Nanobody design against bacterial 5-hydroxyisourate hydrolase

A loop tyrosine near the C-terminus of bacterial 5-hydroxyisourate hydrolase marks the site, and a 120-residue nanobody is modelled against it and the neighbouring strands. All structures and outcomes here come from computation, and no affinity has been measured.

Target sequence: MGLSTHILDLVTGMPAKGVKVSLSIDGEPAGESVTNDDGRCTDLLGARPLKAGVYRLVFHAGDYLGRSDEPPFFDVIPIDFTVTDTERHYHVPLLLSPFGYSTYRGS

Starting nanobody: QVQLQESGGGLVQAGGSLRLSCAASGSDREILLMDWDRQAPGKQRELVATIDFNGIINYADSVKGRFTISRDNAKNTVYLQMNSLKPEDTAVYYCNAVYPDDDGDPVKYWGQGTQVTVSS

This is the structural model for those sequences.
């Protein structure tokens, strides 16, 4: 139980594979992973329990969006959120397009 | 169970217009996004237009400037206004809705499709 994310590419309608996602907690690096074939990272904390704090997920979308010949508009997308209830799972997905994105708390 | 009802397809001459509608029902959960795909005979299905819950819209390059996606949140209905239609727009148009499951993951549901035929 912990922290997960999912990236859906709104241009292709498919999960975004191969996007690096990094995590920091209260400003300290805490984990890094790459989205799998299903567009997911579920191992950002590994076996560590949640702790209360300010979490930052950084989606390194630039390399993913820049797989065309043109430079991407977005490079990194930081999402800050607060964890207070450590007894629940937090799912923080990203809906990604070239000139916009949406996020929400999924769980 | 989630159900999608498409309407508005038909036969139209090149340069004409059609408006497709798709109403989603069967779930109390908020729709994360709705989109339109199309599939012409002998071709792969392609994404035409997408609108998410925040109103972020994407179009395929082949329809930009001619097609407009919109939604009516009160009715869980998405529309595709298709202007300046070309024979290459001939296809079955499918509506899709994406809902969160119990874990918040996106799950896509498909409509049965509506035929659009553009004659020259």
């Amino acid at each position: 139980m912990g922290l997960s994310t999912h990236i859906l590419d709104l241009v292709t309608g498919m999960p975004a594979k191969g996007v690096k996602v990094s995590l920091s907690i209260d400003g300290e690096p805490a984990g890094e992973s790459v989205t799998n074939d299903d567009g997911r990272c579920t191992d950002l904390l590994g076996a560590r329990p949640l702790k209360a704090g300010v979490y930052r997920l950084v989606f390194h979308a630039g390399d993913y969006l820049g797989r065309s010949d043109e430079p991407p508009f977005f490079d990194v997308i930081p999402i800050d959120f607060t964890v207070t209830d450590t007894e629940r799972h937090y799912h923080v997905p990203l809906l990604l397009s070239p000139f916009g994105y949406s996020t929400y708390r999924g769980s | 169970q989630v159900q999608l009802q498409e309407s508005g397809g038909g036969l139209v001459q090149a340069g004409g217009s059609l408006r497709l509608s798709c109403a989603a029902s069967g779930s109390d959960r908020e729709i994360l996004l709705m989109d339109w795909d199309r599939q012409a005979p002998g071709k792969q299905r392609e994404l035409v237009a997408t609108i998410d819950f925040n109103g972020i819209i994407n179009y395929a390059d082949s329809v930009k400037g001619r097609f407009t996606i919109s939604r009516d949140n009160a009715k869980n209905t998405v529309y595709l206004q298709m202007n300046s239609l070309k024979p290459e727009d001939t296809a079955v148009y499918y509506c899709n809705a994406v809902y969160p499951d119990d874990d918040g993951d996106p799950v896509k549901y498909w409509g049965q499709g509506t035929q659009v035929t553009v004659s020259s």

Numbering runs sequentially along each chain, without an antibody scheme. The starting design is the first lead, and every edit is to the nanobody.

Round 1. The edits are asparagine 54 to leucine in CDR2 and aspartate 105 to isoleucine in CDR3. Asn54 hydrogen-bonds to target Ser102, while Asp105 forms a salt bridge with target Arg40 and a hydrogen bond with His91. The variant shows a predicted loss of affinity and is dropped. No reliable pose emerges, plausibly because neither hydrocarbon side chain can replace those polar bonds.

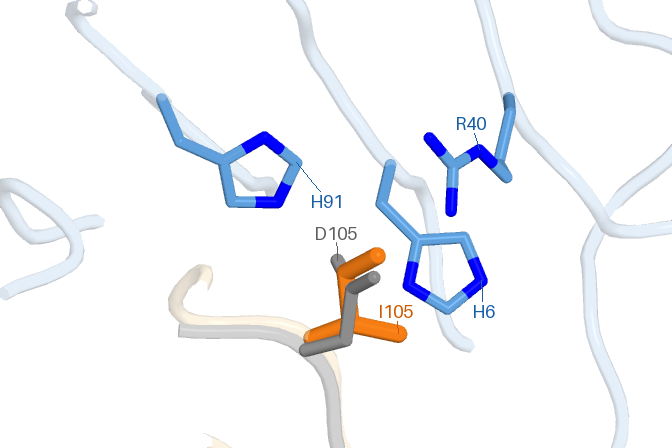
Aspartate 105 to isoleucine beside target His6, Arg40 and His91, with the old side chain gray, the new one orange and target residues blue. Only one of the repeated predictions is pictured each time, with dashes for its possible hydrogen bonds; only those that persist from model to model count as bonds in the text.

Round 2. Leucine 32 to glycine changes a CDR1 residue resting on target Tyr104, and aspartate 52 to proline changes a CDR2 hydrogen-bond partner of target Ser102. Against the target, the pair makes for a worse predicted binder, and the current lead stays. The complex is too uncertain to read. Glycine offers no side chain and proline constrains the backbone, so either could be responsible.

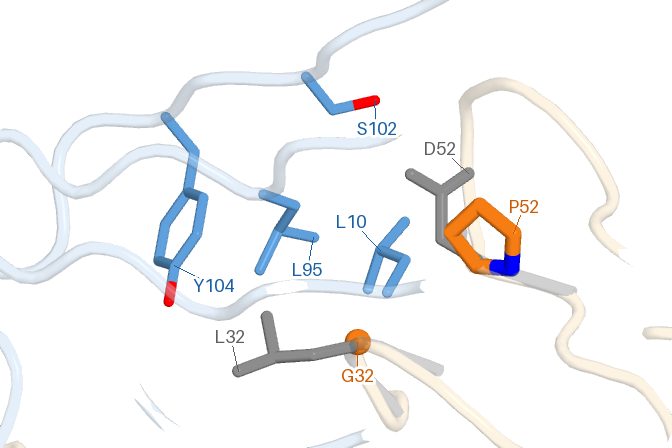
Leucine 32 to glycine and aspartate 52 to proline, laid onto the earlier pose near target Leu95, Ser102 and Tyr104.

Round 3. Aspartate 52 to methionine and aspartate 105 to glutamine replace the acids facing target Ser102 and target Arg40 and His91, respectively. What they do is reduce predicted binding, so neither is kept. Again the model finds no dependable placement. Glutamine can hydrogen-bond but lacks the charge for a salt bridge, though methionine may be equally at fault.

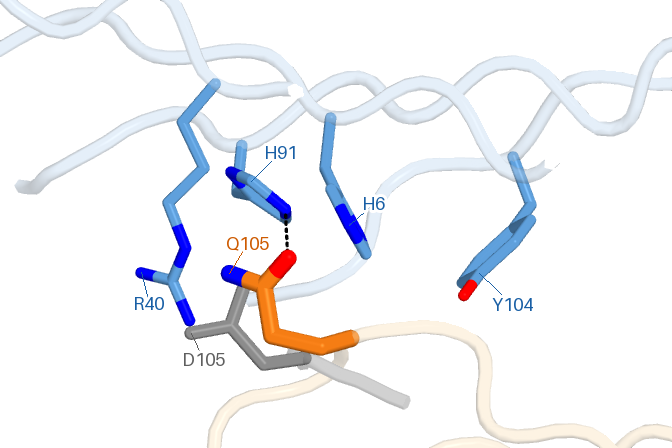
Aspartate 105 to glutamine near target His6, Arg40 and His91.

Round 4. The edits are phenylalanine 53 to methionine in CDR2 and aspartate 103 to histidine in CDR3. Phe53 lies against target Leu95, Ser102 and Tyr104, while Asp103 only grazes target His91, Gly106 and Ser107. The variant is predicted to grip about as firmly as the current lead, which stays. Met53 keeps only Tyr104, His103 remains peripheral, and binder Asn58 gains a hydrogen bond to target Ser97. The phenyl ring appears replaceable.

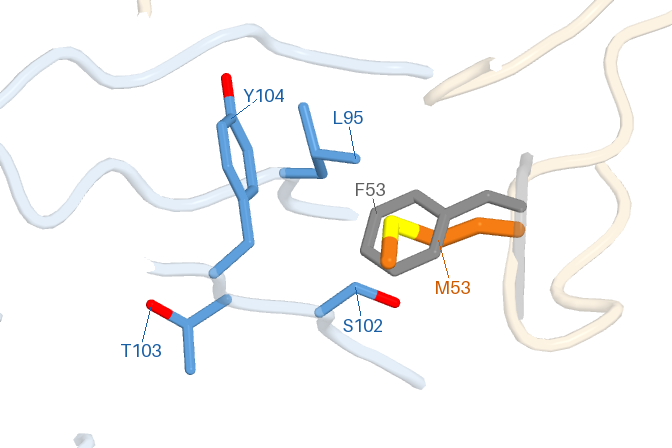
Phenylalanine 53 to methionine near target Leu95, Ser102 and Tyr104.

Round 5. Leucine 33 to valine shortens a CDR1 residue brushing target Leu8, Leu10 and Leu95. Glycine 104 to aspartate adds a CDR3 side chain where the backbone hydrogen-bonds to target Tyr104. Against the current lead, the prediction is far stronger, and both edits carry forward. Asp104 keeps the backbone bond, meets target Gly106 and bonds to Ser107's backbone and side chain, while Val33 just reaches Leu95. The pose shifts, bringing binder Leu47, Asn58 and Ala60 onto target Phe99, as Phe53 leaves Leu95 and Ser102 and Asn54 loses its bond. The new anchoring and burial probably help, but neither edit is isolated.

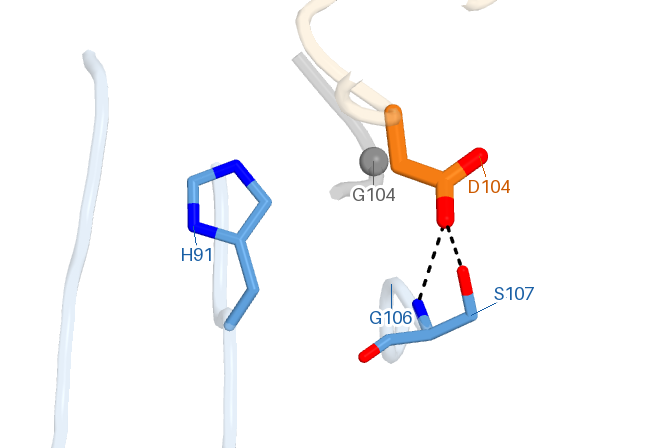
Glycine 104 to aspartate beside target His91, Gly106 and Ser107.

Round 6. The single edit is phenylalanine 53 to histidine, at a ring now resting on target Tyr104. The variant brings a predicted affinity gain and becomes the current lead. His53 only skims target Thr103 and Tyr104, while binder Pro106 gains contact with Tyr104. A smaller, more polar ring may suit this edge, though its own contacts hardly explain the gain.

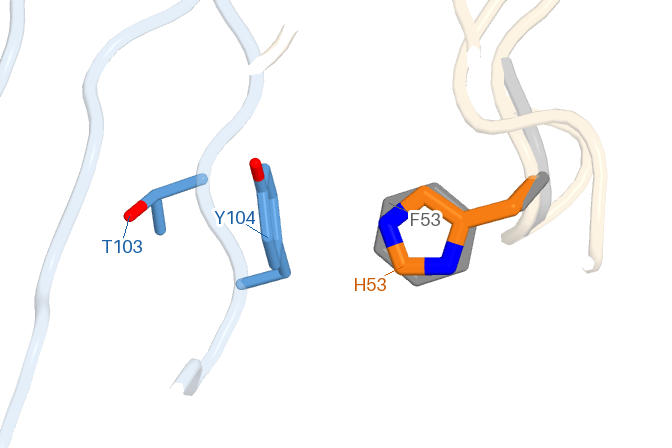
Phenylalanine 53 to histidine beside target Thr103 and Tyr104.

Round 7. Tyrosine 59 to leucine alters a CDR2 residue grazing target Phe99. Lysine 108 to isoleucine alters a CDR3 residue that bonds to target Leu10's backbone and lies on Gly13. Together they make for a worse binder in the model and are discarded. Leu59 has no steady contact, and Ile108 keeps Gly13 but loses the bond, a plausible cost. Binder Thr50 and Pro106 also slip off target Phe99 and Tyr104, respectively.

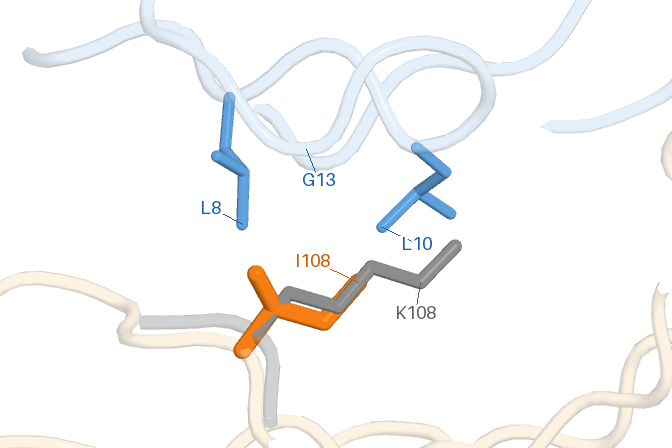
Lysine 108 to isoleucine near target Leu8, Leu10 and Gly13.

Round 8. Proline 106 to asparagine replaces a CDR3 residue nested among target His6, Leu8, Pro93, Leu95 and Tyr104. This cuts predicted binding sharply, and proline stays. No trustworthy pose remains. The largely nonpolar hollow probably favors a compact hydrocarbon ring over an amide, and proline may also hold the loop in shape.

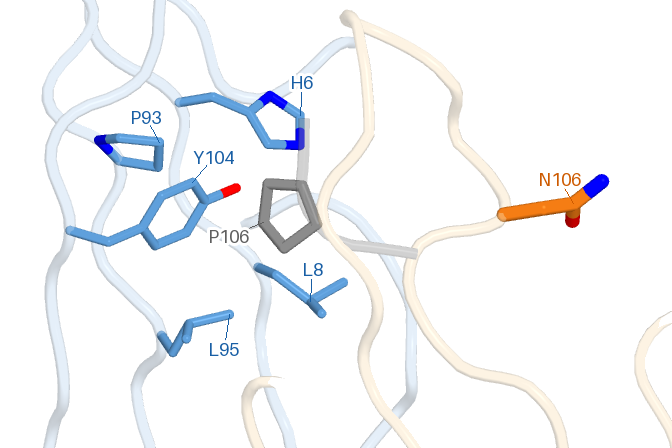
Proline 106 to asparagine, laid onto the earlier pose among target His6, Leu8, Pro93, Leu95 and Tyr104.

Round 9. Aspartate 105 to tyrosine changes the residue that touches target His6 and bonds to Arg40 and His91. The resulting binder is expected to grip less firmly than the current lead and is set aside. Tyr105 touches all three but makes neither the salt bridge nor the hydrogen bond, and binder Thr50 leaves target Phe99. This lone edit suggests that bulk cannot replace the charge, consistent with rounds 1 and 3.

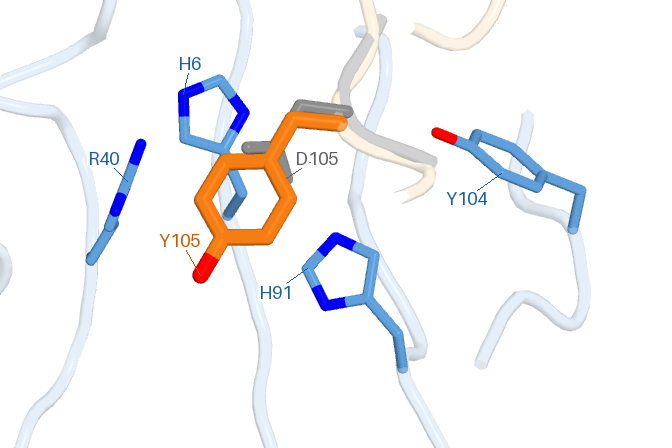
Aspartate 105 to tyrosine beside target His6, Arg40 and His91.

Round 10. Valine 33 to alanine trims a residue lightly touching target Leu95 and Ser102, and lysine 108 to alanine removes the partner of target Leu10's backbone. Versus the current lead, the pair is predicted to be far weaker and is not kept. Ala33 still brushes Leu95, while Ala108 and now binder Trp110 contact target Gly13. The lysine's bond is missing, as in round 7, but the smaller residue 33 may share the cost.

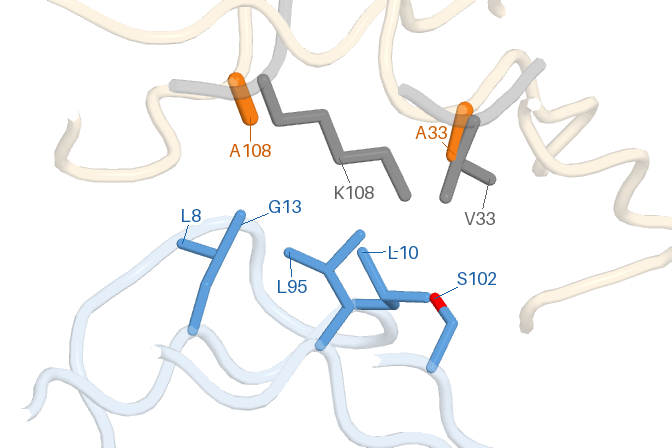
Valine 33 to alanine and lysine 108 to alanine near target Leu10, Gly13, Leu95 and Ser102.

Round 11. The edits are leucine 32 to asparagine, which sits on target Tyr104, and aspartate 52 to serine, which touches and bonds to target Ser102. The variant suffers a large predicted affinity loss, leaving the current lead in place. Its position is unresolved. As in round 2, both a nonpolar contact and a hydrogen-bonding acid are removed, so their effects cannot be separated.

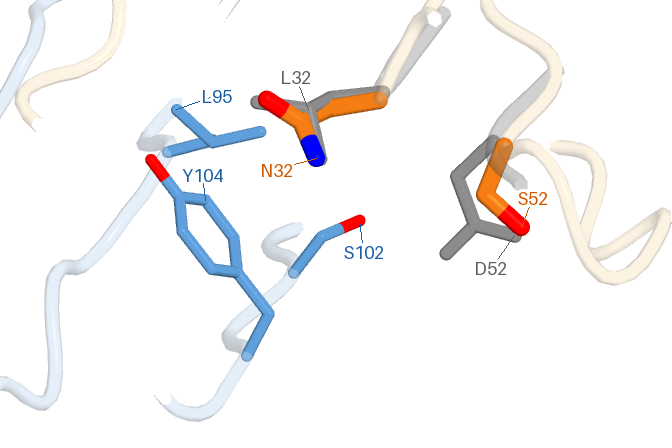
Leucine 32 to asparagine and aspartate 52 to serine near target Leu95, Ser102 and Tyr104.

Round 12. Valine 33 to threonine and histidine 53 to serine change light contacts, the first with target Leu95 and Ser102, the second with target Thr103 and Tyr104. They make for a much worse predicted binder and are dropped. Thr33 and binder Val98 settle on Leu95, but Ser53 holds no steady contact. Binder Thr50 loses target Phe99, and Asp52 no longer packs against Ser102. CDR2 may be loosening, although these changes only partly explain so large a fall.

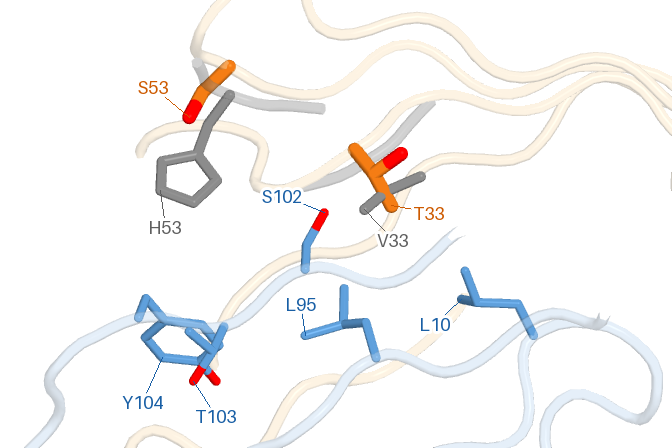
Valine 33 to threonine and histidine 53 to serine near target Leu95, Ser102, Thr103 and Tyr104.

Round 13. Asparagine 58 to phenylalanine enlarges a CDR2 residue lying on target Phe99. Its effect is to reduce computed binding greatly, so asparagine remains. Phe58 reaches target Phe99 and Gly100, but binder Thr50 loses Phe99 and Pro106 loses target Tyr104. The ring may wedge other contacts apart.

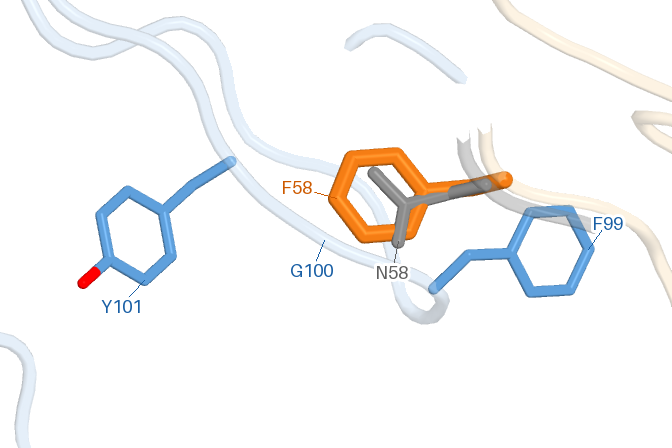
Asparagine 58 to phenylalanine beside target Phe99, Gly100 and Tyr101.

Round 14. The edits are leucine 32 to methionine, against target Tyr104, and threonine 50 to phenylalanine, against target Phe99. The variant is predicted to grip more firmly and becomes the current lead. Met32 keeps Tyr104, which binder Pro100 now also touches, and Phe50 spans target Leu10, Phe99, Gly100 and Tyr101. Broader nonpolar burial is a likely reason, though either edit could contribute.

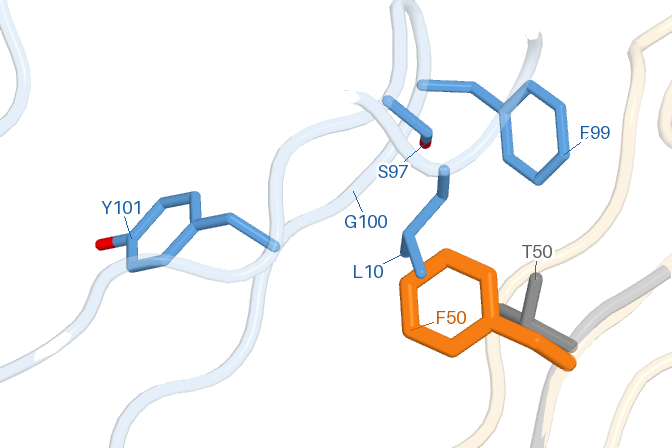
Threonine 50 to phenylalanine among target Leu10, Phe99, Gly100 and Tyr101.

Round 15. Aspartate 52 to serine shortens the hydrogen-bond partner of target Ser102, and tyrosine 59 to asparagine changes a marginal contact with target Phe99. Compared with the current lead, the prediction is weaker, and neither edit stays. Ser52 merely brushes Ser102, while Asn59 still grazes Phe99. The lost bond is the clearest suspect, though Tyr59 could support the nanobody's fold.

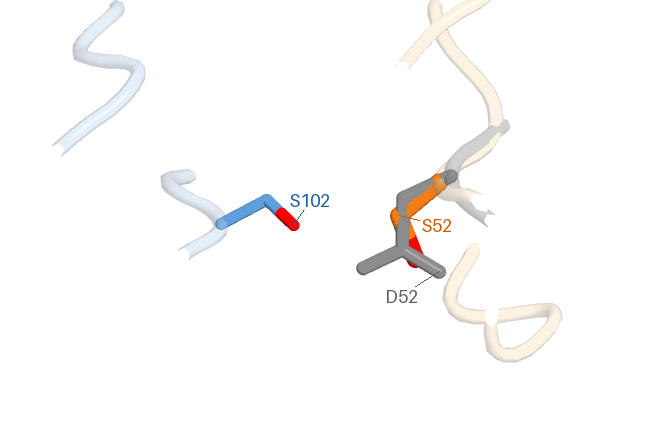
Aspartate 52 to serine beside target Ser102.

Round 16. Histidine 53 to leucine replaces a ring that now bonds to target Thr103's backbone and rests on Tyr104. Aspartate 104 to glycine removes the side chain engaging target Gly106 and Ser107. The variant registers a predicted affinity loss and is discarded. Leu53 only skims target Ser102 and Thr103, and binder Gly104 keeps just its backbone bond to target Tyr104. Lost polar anchoring at either position could account for this.

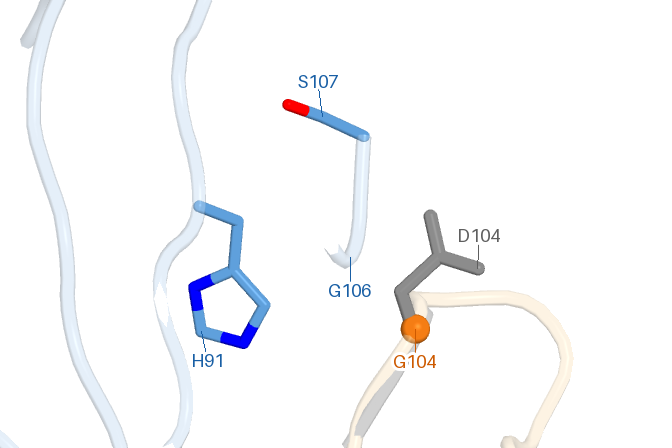
Aspartate 104 to glycine near target His91, Gly106 and Ser107.

Round 17. Phenylalanine 50 to valine shrinks the residue spanning target Leu10 and Phe99 through Tyr101. Histidine 53 to tyrosine swaps the ring at target Thr103 and Tyr104. These make for an essentially unchanged predicted binder, and the current lead stays. Val50 retains only Phe99, Tyr53 preserves both of histidine's interactions, and binder Asn58 trades contact with target Gly100 for a bond to Phe99's backbone. Either Phe50's wider reach is dispensable or the other changes compensate.

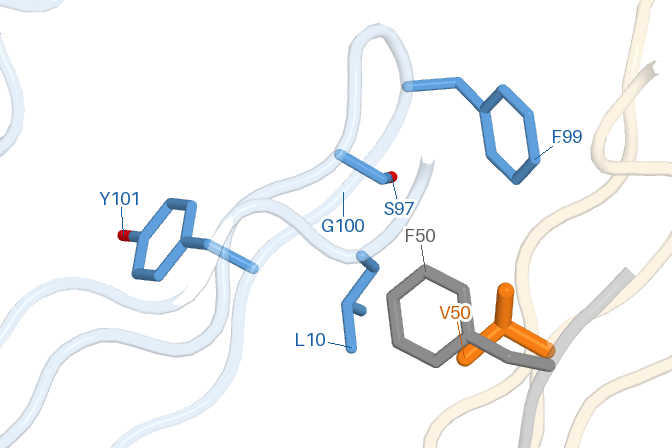
Phenylalanine 50 to valine near target Leu10, Phe99, Gly100 and Tyr101.

Round 18. Phenylalanine 50 to tyrosine adds a hydroxyl to the ring over target Leu10 and Phe99 through Tyr101. Aspartate 104 to tyrosine replaces the partner of target Ser107. Together they lower predicted binding steeply and are not kept. Tyr50 bonds to the backbones of target Gly100 and Tyr101. Binder Tyr104 keeps its backbone bond and packing but no longer bonds to Ser107, while binder Leu47 and Asn58 lose target Val11 and Gly100, respectively. The missing Ser107 bonds echo round 16, though burying the new hydroxyl may also cost.

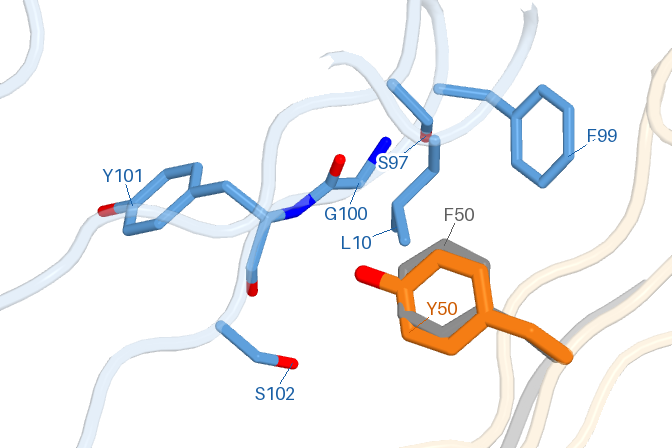
Phenylalanine 50 to tyrosine near target Leu10, Phe99, Gly100 and Tyr101.

The best design overall comes from round 14 and carries Met32, Val33, Phe50, His53 and Asp104. Its interface is confidently modelled, and its predicted binding is far better than the start's.

Final nanobody: QVQLQESGGGLVQAGGSLRLSCAASGSDREIMVMDWDRQAPGKQRELVAFIDHNGIINYADSVKGRFTISRDNAKNTVYLQMNSLKPEDTAVYYCNAVYPDDDDDPVKYWGQGTQVTVSS

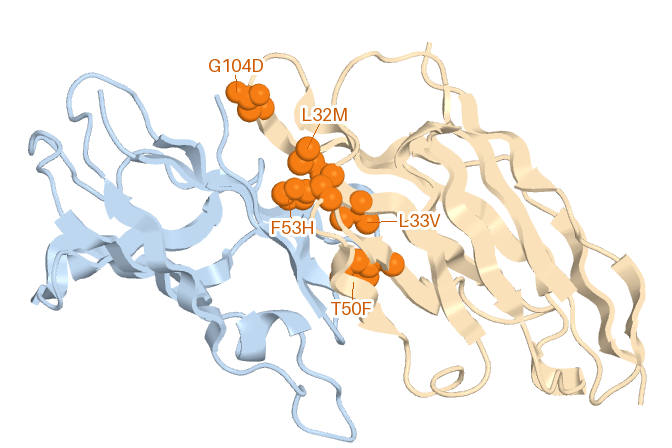
The final complex, target pale blue and binder pale orange, with side chains that differ from the start as orange spheres.

In CDR3, the predictions favor Pro106 in the target's hollow around Leu8, Pro93 and Leu95, and an acid at 105 facing target Arg40 and His91. Single edits support both. Paired edits suggest keeping Asp104 for target Ser107 and Lys108 for target Leu10's backbone.

Elsewhere they favor a nonpolar residue at 32 against target Tyr104, valine at 33, aspartate at 52 for target Ser102, and a hydrogen-bonding ring, histidine or possibly tyrosine, at 53. Target Phe99 suits a nonpolar residue at 50, with Leu47, Asn58 and Ala60 around it. The predictions argue against an amide at 106, a bulky ring at 58, and trading the polar anchors for side chains that merely touch the same surface.